Q: This site on NadR, a transcription repressor from Bacillales, mixes greasy patches, a tyrosine-bearing loop, an open strand edge and scattered positive charges. How can one small protein satisfy all of them? Here are the two chains.
Target, NadR: MDRKELLLALLRRAQGPVKGSELARALGVSRQTLVQDIAFLRKDGYRILSTTRGYLLEEAPPKEHEVIGISHPPERLRRELEILVAHHVEVADVIIEHPVYGTLRAELGIRTPKDVETFMEKWRASHLPLLSEITGGHHYHTLVAEEPEYIEKAIRALEDEGFPVERT
Binder, starting design: MKEELEKLKEELEAEYEKSRTLESALEVGKKFREEVQKNPNLSIELGLLFEPEGDVYFIIEIYEKSEDGEWEPLLKVILKIKQ

Here is the predicted structure of the unmutated complex.
């Protein structure tokens, strides 16, 4: 069994999220090597969420996906995320198109109000700018939901609160 | 070609370690993109990974097109961002 197969097996057997330090130790690799493996598995189509309590492998039935464009100042970020999760829509990532640096993507995996709270606290503590600030607030999200109507309702709710949404 | 990219990786990582800011990571990504764009058989993806324990990594992934036309991993650069 190669290391990536073992990583998947560890995540499948877990009763919840597993910290990166614990995964690295169990696999006998550096944290940096673990990050490489996680990135590879994500690219290969595995949904590995970076939660506040660790990495979580999600193997669920196929879900609905849609990439949307949106623009807003940083102070509206919490409200955007709250609306989406309240409509049972996961924010899988954030993507920006930068004229100098190109396409940049960050995995988010924000699904619940608790996830929003934790993300906002972690981001504030990092003192890093939001990716969207690099492009003046314009960015994209991959939205994930059990039903396509959840995404439709969430988009309407965003538009009703003055978020201009670009459908792709 | 992999040897040239690995040499570039060593040089840029050494320079990156002097500051370890998001801006310097973006500059590393830009320099790799410039090199990759010279060869149509190469592609590059840039991203951030937020590790659960709070660390943030800037990820550069370079792919090479195989004989079958599929993209295969060629080189990864992982830069821990100073917080």
């Amino acid at each position: 069994m190669d290391r990536k197969e073992l990583l998947l097996a560890l995540l499948r057997r877990a009763q919840g999220p597993v910290k990166g330090s614990e995964l690295a130790r169990a696999l006998g690799v550096s944290r940096q090597t673990l990050v490489q493996d996680i990135a590879f598995l994500r690219k290969d189509g595995y949904r590995i969420l970076s939660t506040t309590r660790g990495y979580l492998l999600e193997e669920a039935p196929p879900k609905e996906h849609e990439v949307i464009g949106i623009s807003h100042p940083p102070e509206r970020l919490r409200r955007e995320l709250e609306i989406l999760v309240a409509h049972h829509v996961e924010v899988a990532d954030v993507i920006i198109e930068h004229p100098v640096y190109g396409t940049l993507r960050a995995e988010l995996g924000i699904r619940t109000p608790k996830d929003v709270e934790t993300f906002m606290e972690k981001w504030r503590a990092s003192h890093l700018p939001l990716l969207s600030e690099i492009t003046g607030g314009h960015h994209y999200h991959t939205l994930v939901a059990e039903e396509p109507e959840y995404i439709e309702k969430a988009i309407r709710a965003l538009e009703d609160e003055g978020f201009p949404v670009e459908r792709t | 070609m992999k040897e040239e990219l690995e040499k570039l990786k060593e040089e840029l990582e050494a320079e990156y370690e002097k500051s370890r800011t998001l801006e310097s990571a973006l500059e590393v990504g830009k320099k790799f993109r410039e090199e990759v764009q010279k060869n149509p058989n190469l592609s590059i993806e840039l991203g951030l990974l937020f590790e659960p324990e709070g660390d943030v990594y800037f990820i550069i992934e370079i792919y090479e097109k195989s004989e079958d036309g599929e993209w295969e991993p060629l080189l990864k650069v992982i830069l821990k961002i100073k917080q």

A: By matching each region in kind. On the target, L104, L128, P129, L131 and I134 offer greasy surface, the loop V100–G102 presents Y101 beside exposed backbone, R105 lies on a strand the binder can pair with, and K43, R31 and K19 carry positive charge. The binder meets them with helix 2 and its strands. Everything here, structures and verdicts alike, is computed rather than measured, so experiments could tell a different story.

Q: Take F32L with L46Q. F32 is on helix 2 and L46 on strand 1. What happens?

A: The modelled interface improves, and both edits enter the working design. L46 packs on the target's L104 and pairs backbone to backbone with R105. Q46 keeps both contacts, and its side chain adds hydrogen bonds to the backbone of Y101 and T103. Probably the polar amide suits that exposed backbone in a way leucine cannot. Position 32 has no steady target contact before or after, so its share is unknown.

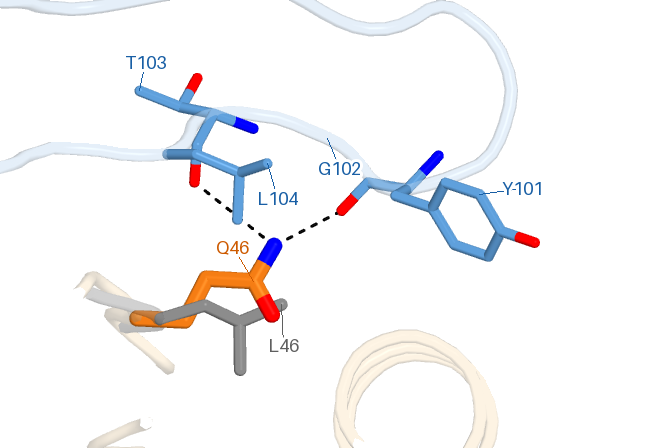
L46Q, with the old side chain in gray, the new one in orange and the target's Y101, G102, T103 and L104 in blue. Dashes in these pictures mark polar contacts in a single prediction; the text goes by what most predictions agree on, which may be fewer bonds.

Q: Next, two helix 2 edits: E27D and R33Y. E27 hydrogen-bonds to the target's Y101, and R33 to that residue's backbone.

A: This mutant is predicted to bind far worse, so neither edit is kept. D27 has no steady contact, and Y33 packs only on G102. Q46 also loses its bond to T103's backbone. L22 and L26 gain packing on P129 and I134, which evidently doesn't compensate. The lost hydrogen bonds may be the reason, but the two edits can't be separated.

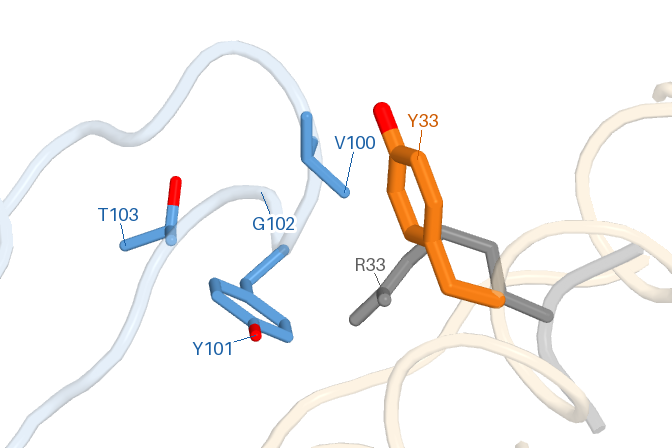
R33Y beside the target's V100, Y101, G102 and T103.

Q: What if E27D is paired with L22F instead, also on helix 2?

A: The pair is predicted to be tolerated, with almost no net change, and the working design stays as it was. L22 merely grazes the target's I134, whereas F22 packs on L128, P129 and L131. D27 gives up the hydrogen bond to Y101 and only brushes it. A gain in greasy contact may be offsetting a polar loss.

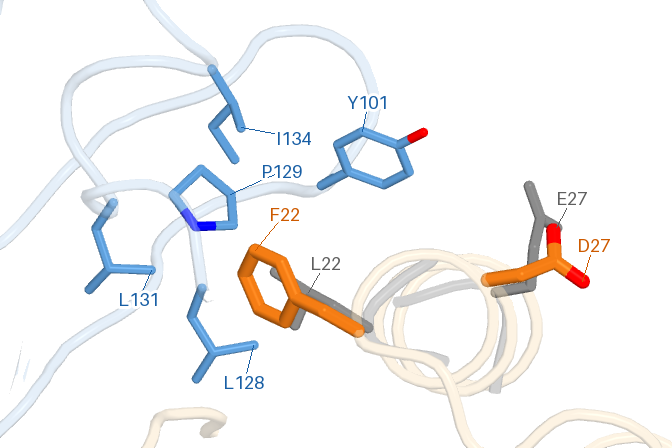
L22F and E27D near the target's Y101, L128, P129, L131 and I134.

Q: Now R33Y again, with K30G one turn earlier on the same helix. K30 packs on the target's V100 and Y101.

A: The modelled interface deteriorates, and both edits are dropped. Y33 now packs on V100, Y101 and G102, but G30 hardly reaches the loop, and the hydrogen bonds from E27 to Y101 and from Q46 to T103's backbone disappear. Glycine has no side chain with which to replace lysine's packing, a likely part of the cost.

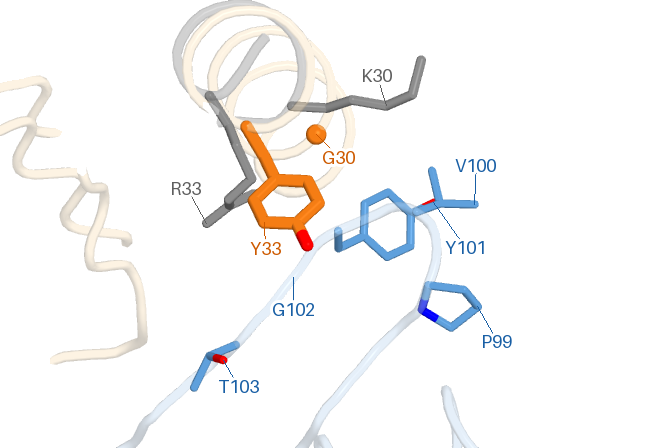
R33Y and K30G against the target's P99, V100, Y101, G102 and T103.

Q: And R33Y with K65E, a charge reversal on strand 2 at a residue without steady target contact?

A: It is predicted to be severely damaging, and the working design is unchanged. The model doesn't settle on a reliable placement for this mutant, so there are no new contacts to interpret, and the old ones don't explain the result.

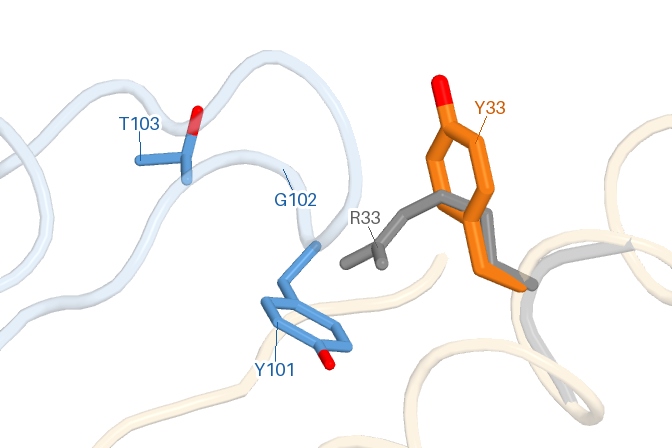
R33Y laid onto the earlier design's pose, near the target's Y101, G102 and T103.

Q: Consider R33Y with E34Q, its helix neighbor, and G47N on strand 1.

A: This mutant is predicted to bind better, and all three edits are carried forward. Y33 packs on the target's V100, Y101 and G102, and L22 gains P129. The cost is E27's bond to Y101 and Q46's bond to T103's backbone. An aromatic ring plausibly suits this loop, yet R33Y also appeared in three mutants that fared worse, so its company matters. Q34 has no steady contact and N47 only grazes R105, which leaves their roles unexplained.

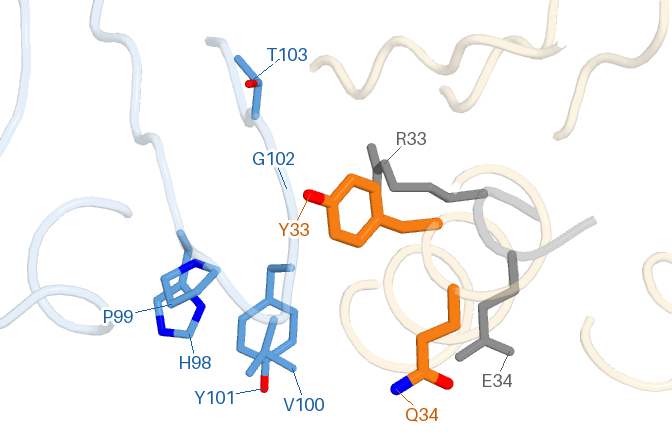
R33Y and E34Q beside the target's H98, P99, V100, Y101, G102 and T103.

Q: From there, N47T and L48F on strand 1, plus E53D in the following loop?

A: Predicted to be tolerated: binding is about level, and the working design stands. F48 keeps L48's backbone pairing with the target's R105 and its packing on L131, and adds A106. T47 still only grazes R105, and position 53 shows no steady contact either way. The small extra contact seems to count for little.

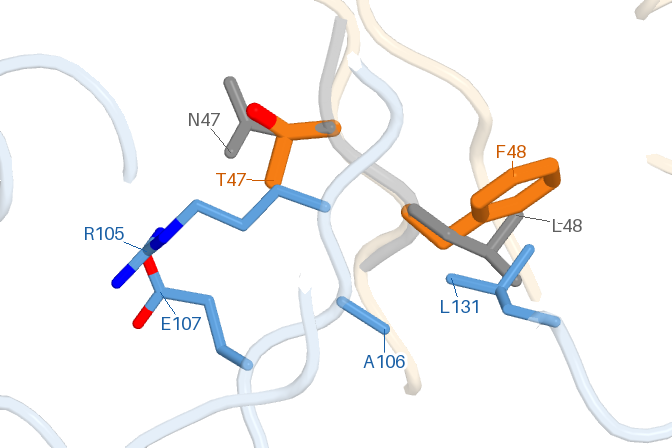
L48F and N47T near the target's R105, A106, E107 and L131.

Q: F50L and E51M on strand 1, with Y63D on strand 2. None of the three original residues holds a steady target contact.

A: The modelled interface deteriorates, and the edits are not kept. L50 packs on the target's K122 and M51 grazes it, while D63 touches nothing steadily. The whole binder also shifts its pose, so these local contacts don't account for the loss.

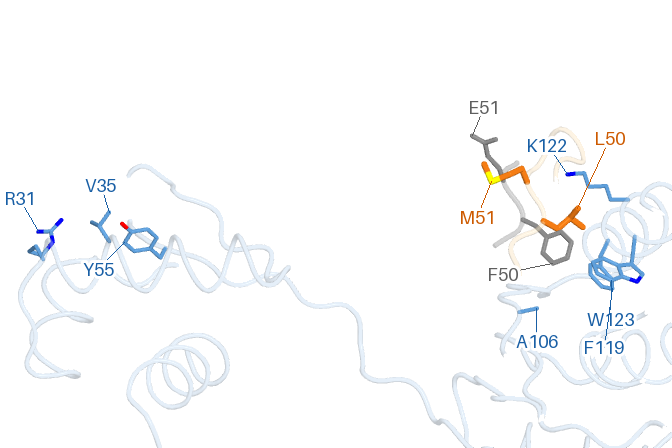
F50L and E51M around the target's R31, V35, Y55, A106, F119, K122 and W123.

Q: L26I on helix 2 with Q46V on strand 1? L26 packs on the target's Y101 and L104.

A: This one is predicted to bind far worse, without a dependable pose, so both edits are discarded. V46 has no side-chain group to replace Q46's hydrogen bond to Y101's backbone, which may contribute. L26I could matter as well, and this mutant can't divide the blame.

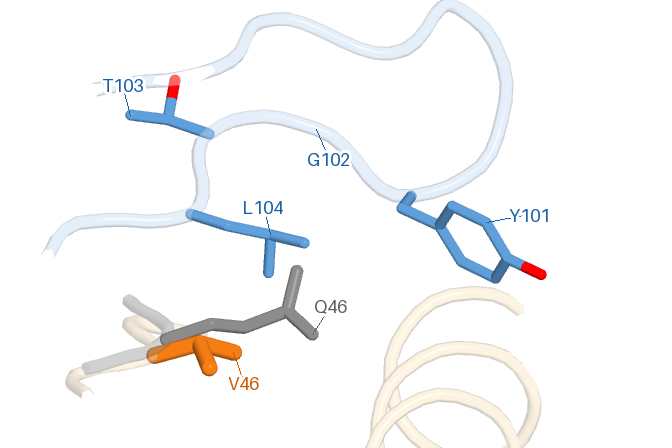
Q46V next to the target's Y101, G102, T103 and L104.

Q: N47H and L49I on strand 1, plus I78F on strand 3?

A: The prediction barely moves, and the working design is retained. Yet contacts multiply: H47 packs on the target's R105, I49 on V35, and F78 on Q32, V35 and Q36. Elsewhere E51 reaches V35, Y57 reaches Q32, and Y63 hydrogen-bonds to K43. The contacts don't show why so many additions bring no benefit.

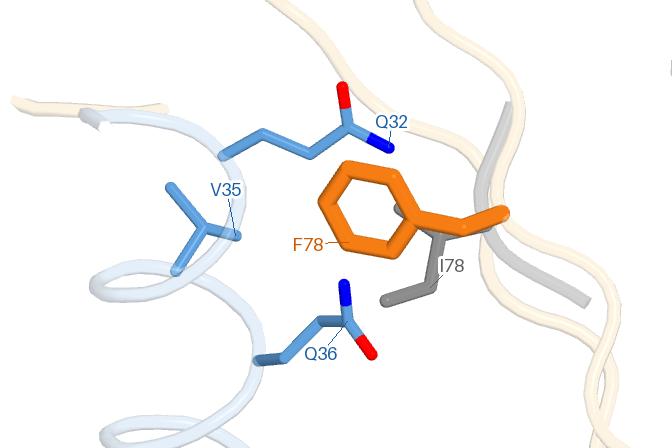
I78F against the target's Q32, V35 and Q36.

Q: L26F and E27A on helix 2, with P52E in the loop after strand 1?

A: Predicted to be highly damaging, so none is adopted. F26 keeps Y101 and L104 and adds the target's L131 and I134. A27 loses a slight touch on Y101, and position 52 trades a backbone hydrogen bond to K122 for a graze. The pose shifts too. Perhaps the bulkier ring fits poorly at 26, but three edits arrived together.

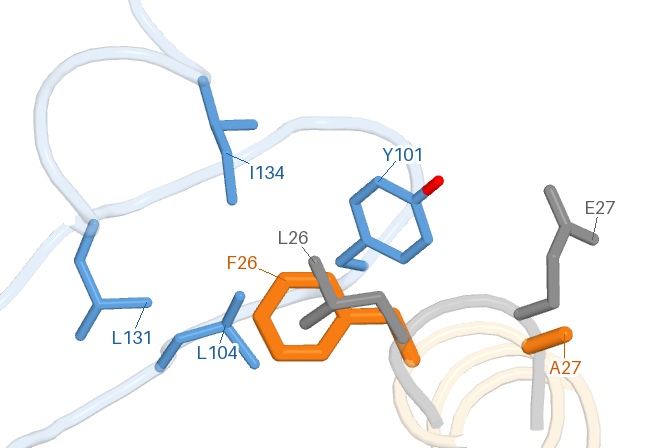
L26F and E27A near the target's Y101, L104, L131 and I134.

Q: L26I returns, this time with Y33S.

A: The modelled interface deteriorates sharply, and the working design keeps L26 and Y33. I26 still packs on the target's Y101 but exchanges L104 for I134. S33 only skims V100 and Y101, where Y33 packed on both and on G102. Serine is probably too small to cover the loop, though L26I may share the damage.

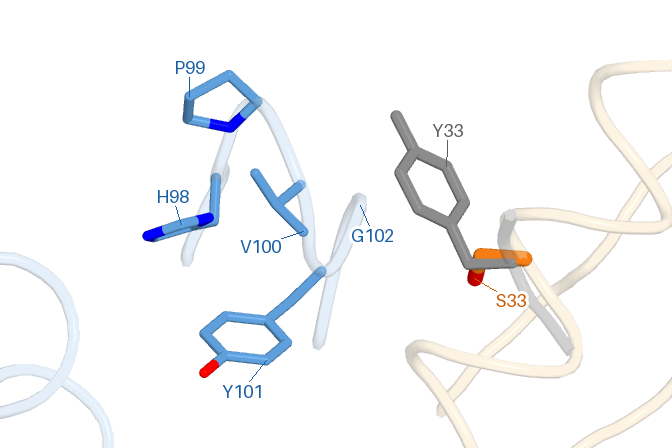
Y33S facing the target's H98, P99, V100, Y101 and G102.

Q: L22F comes back with L5F, on helix 1. L22 now packs on the target's L128 and P129.

A: The pair is predicted to be advantageous, and both edits join the working design. F22 holds L128 and P129 and adds I134. L26 also gains I134, and F50 gains L128. A larger aromatic side chain likely covers more of this greasy patch. Position 5 has no steady target contact, so any help from it is unexplained.

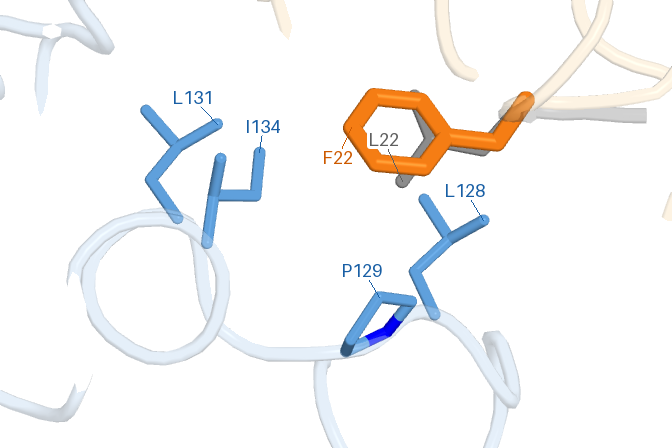
L22F over the target's L128, P129, L131 and I134.

Q: Q46R on strand 1 with Y63F on strand 2, where Y63 packs on the target's K43?

A: It is predicted to bind far worse, and both edits are rejected. R46 keeps Q46's contacts and adds G102 and T103's backbone, while N47 gains a hydrogen bond to R105. But F63 loses K43, the pose shifts, and F22, L26 and Y33 lose packing on P129, I134 and V100 respectively. Those greasy losses may outweigh the polar gains.

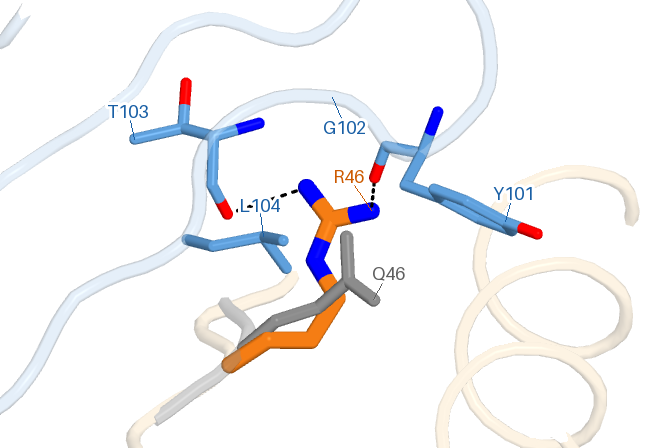
Q46R among the target's Y101, G102, T103 and L104.

Q: Y33A with E45L, on strand 1? E45 forms a salt bridge with the target's K43.

A: A severe predicted loss, and neither edit is kept. A33 only grazes Y101, and L45 packs on K43 without the salt bridge. Losing both the ring and the negative charge is a reasonable explanation, though their shares are unknown.

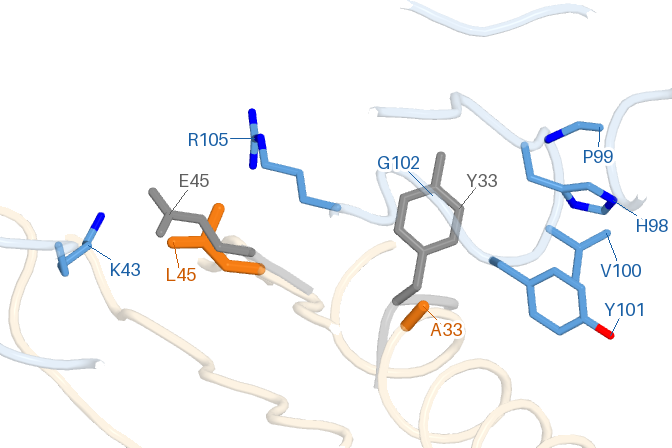
Y33A and E45L near the target's K43, H98, P99, V100, Y101, G102 and R105.

Q: Which design finishes as the best?

A: The one that gained L5F and L22F. It also carries F32L, L46Q, R33Y, E34Q and G47N, and it is predicted to bind far better than the starting design.
Final design: MKEEFEKLKEELEAEYEKSRTFESALEVGKKLYQEVQKNPNLSIEQNLLFEPEGDVYFIIEIYEKSEDGEWEPLLKVILKIKQ

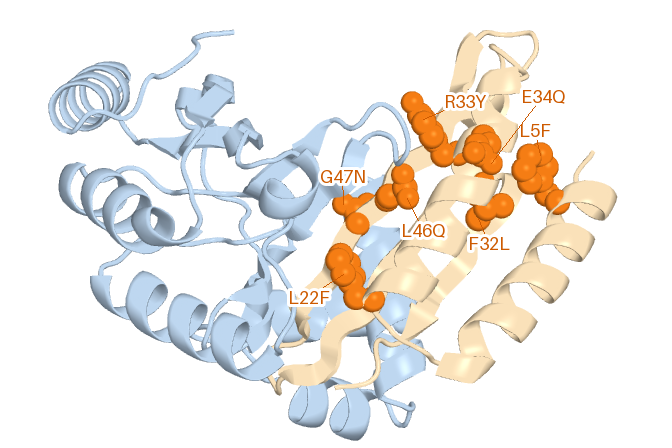
The whole final complex, with the target in pale blue, the binder in pale orange and the side chains that differ from the start as orange spheres.

Q: So what does this target want from a binder?

A: On helix 2, the predictions favor a greasy face. Phenylalanine at 22 covers L128, P129 and I134; it was neutral in one pairing and helpful in another. Leucine at 26 looks best left alone, since every mutant with isoleucine or phenylalanine there did far worse, always alongside other edits. At 33 they favor tyrosine against V100, Y101 and G102, but only in suitable company; the mutants with alanine or serine there fared badly. Lysine at 30 supports the same loop.

On strand 1, they favor glutamine at 46, which combines packing on L104 with a hydrogen bond to Y101's backbone; the mutants with valine or arginine did far worse. Position 48 needs a greasy residue, and phenylalanine is tolerated there. Acidic side chains suit the positive rim: E45 meets K43, while E51 and D55 meet R31.

What to avoid, with the doubt that paired edits leave, is shrinking 33, removing the side chain at 30, or giving up the charge at 45. Nor should contacts simply be counted: several mutants gained them and were predicted to bind no better, or much worse.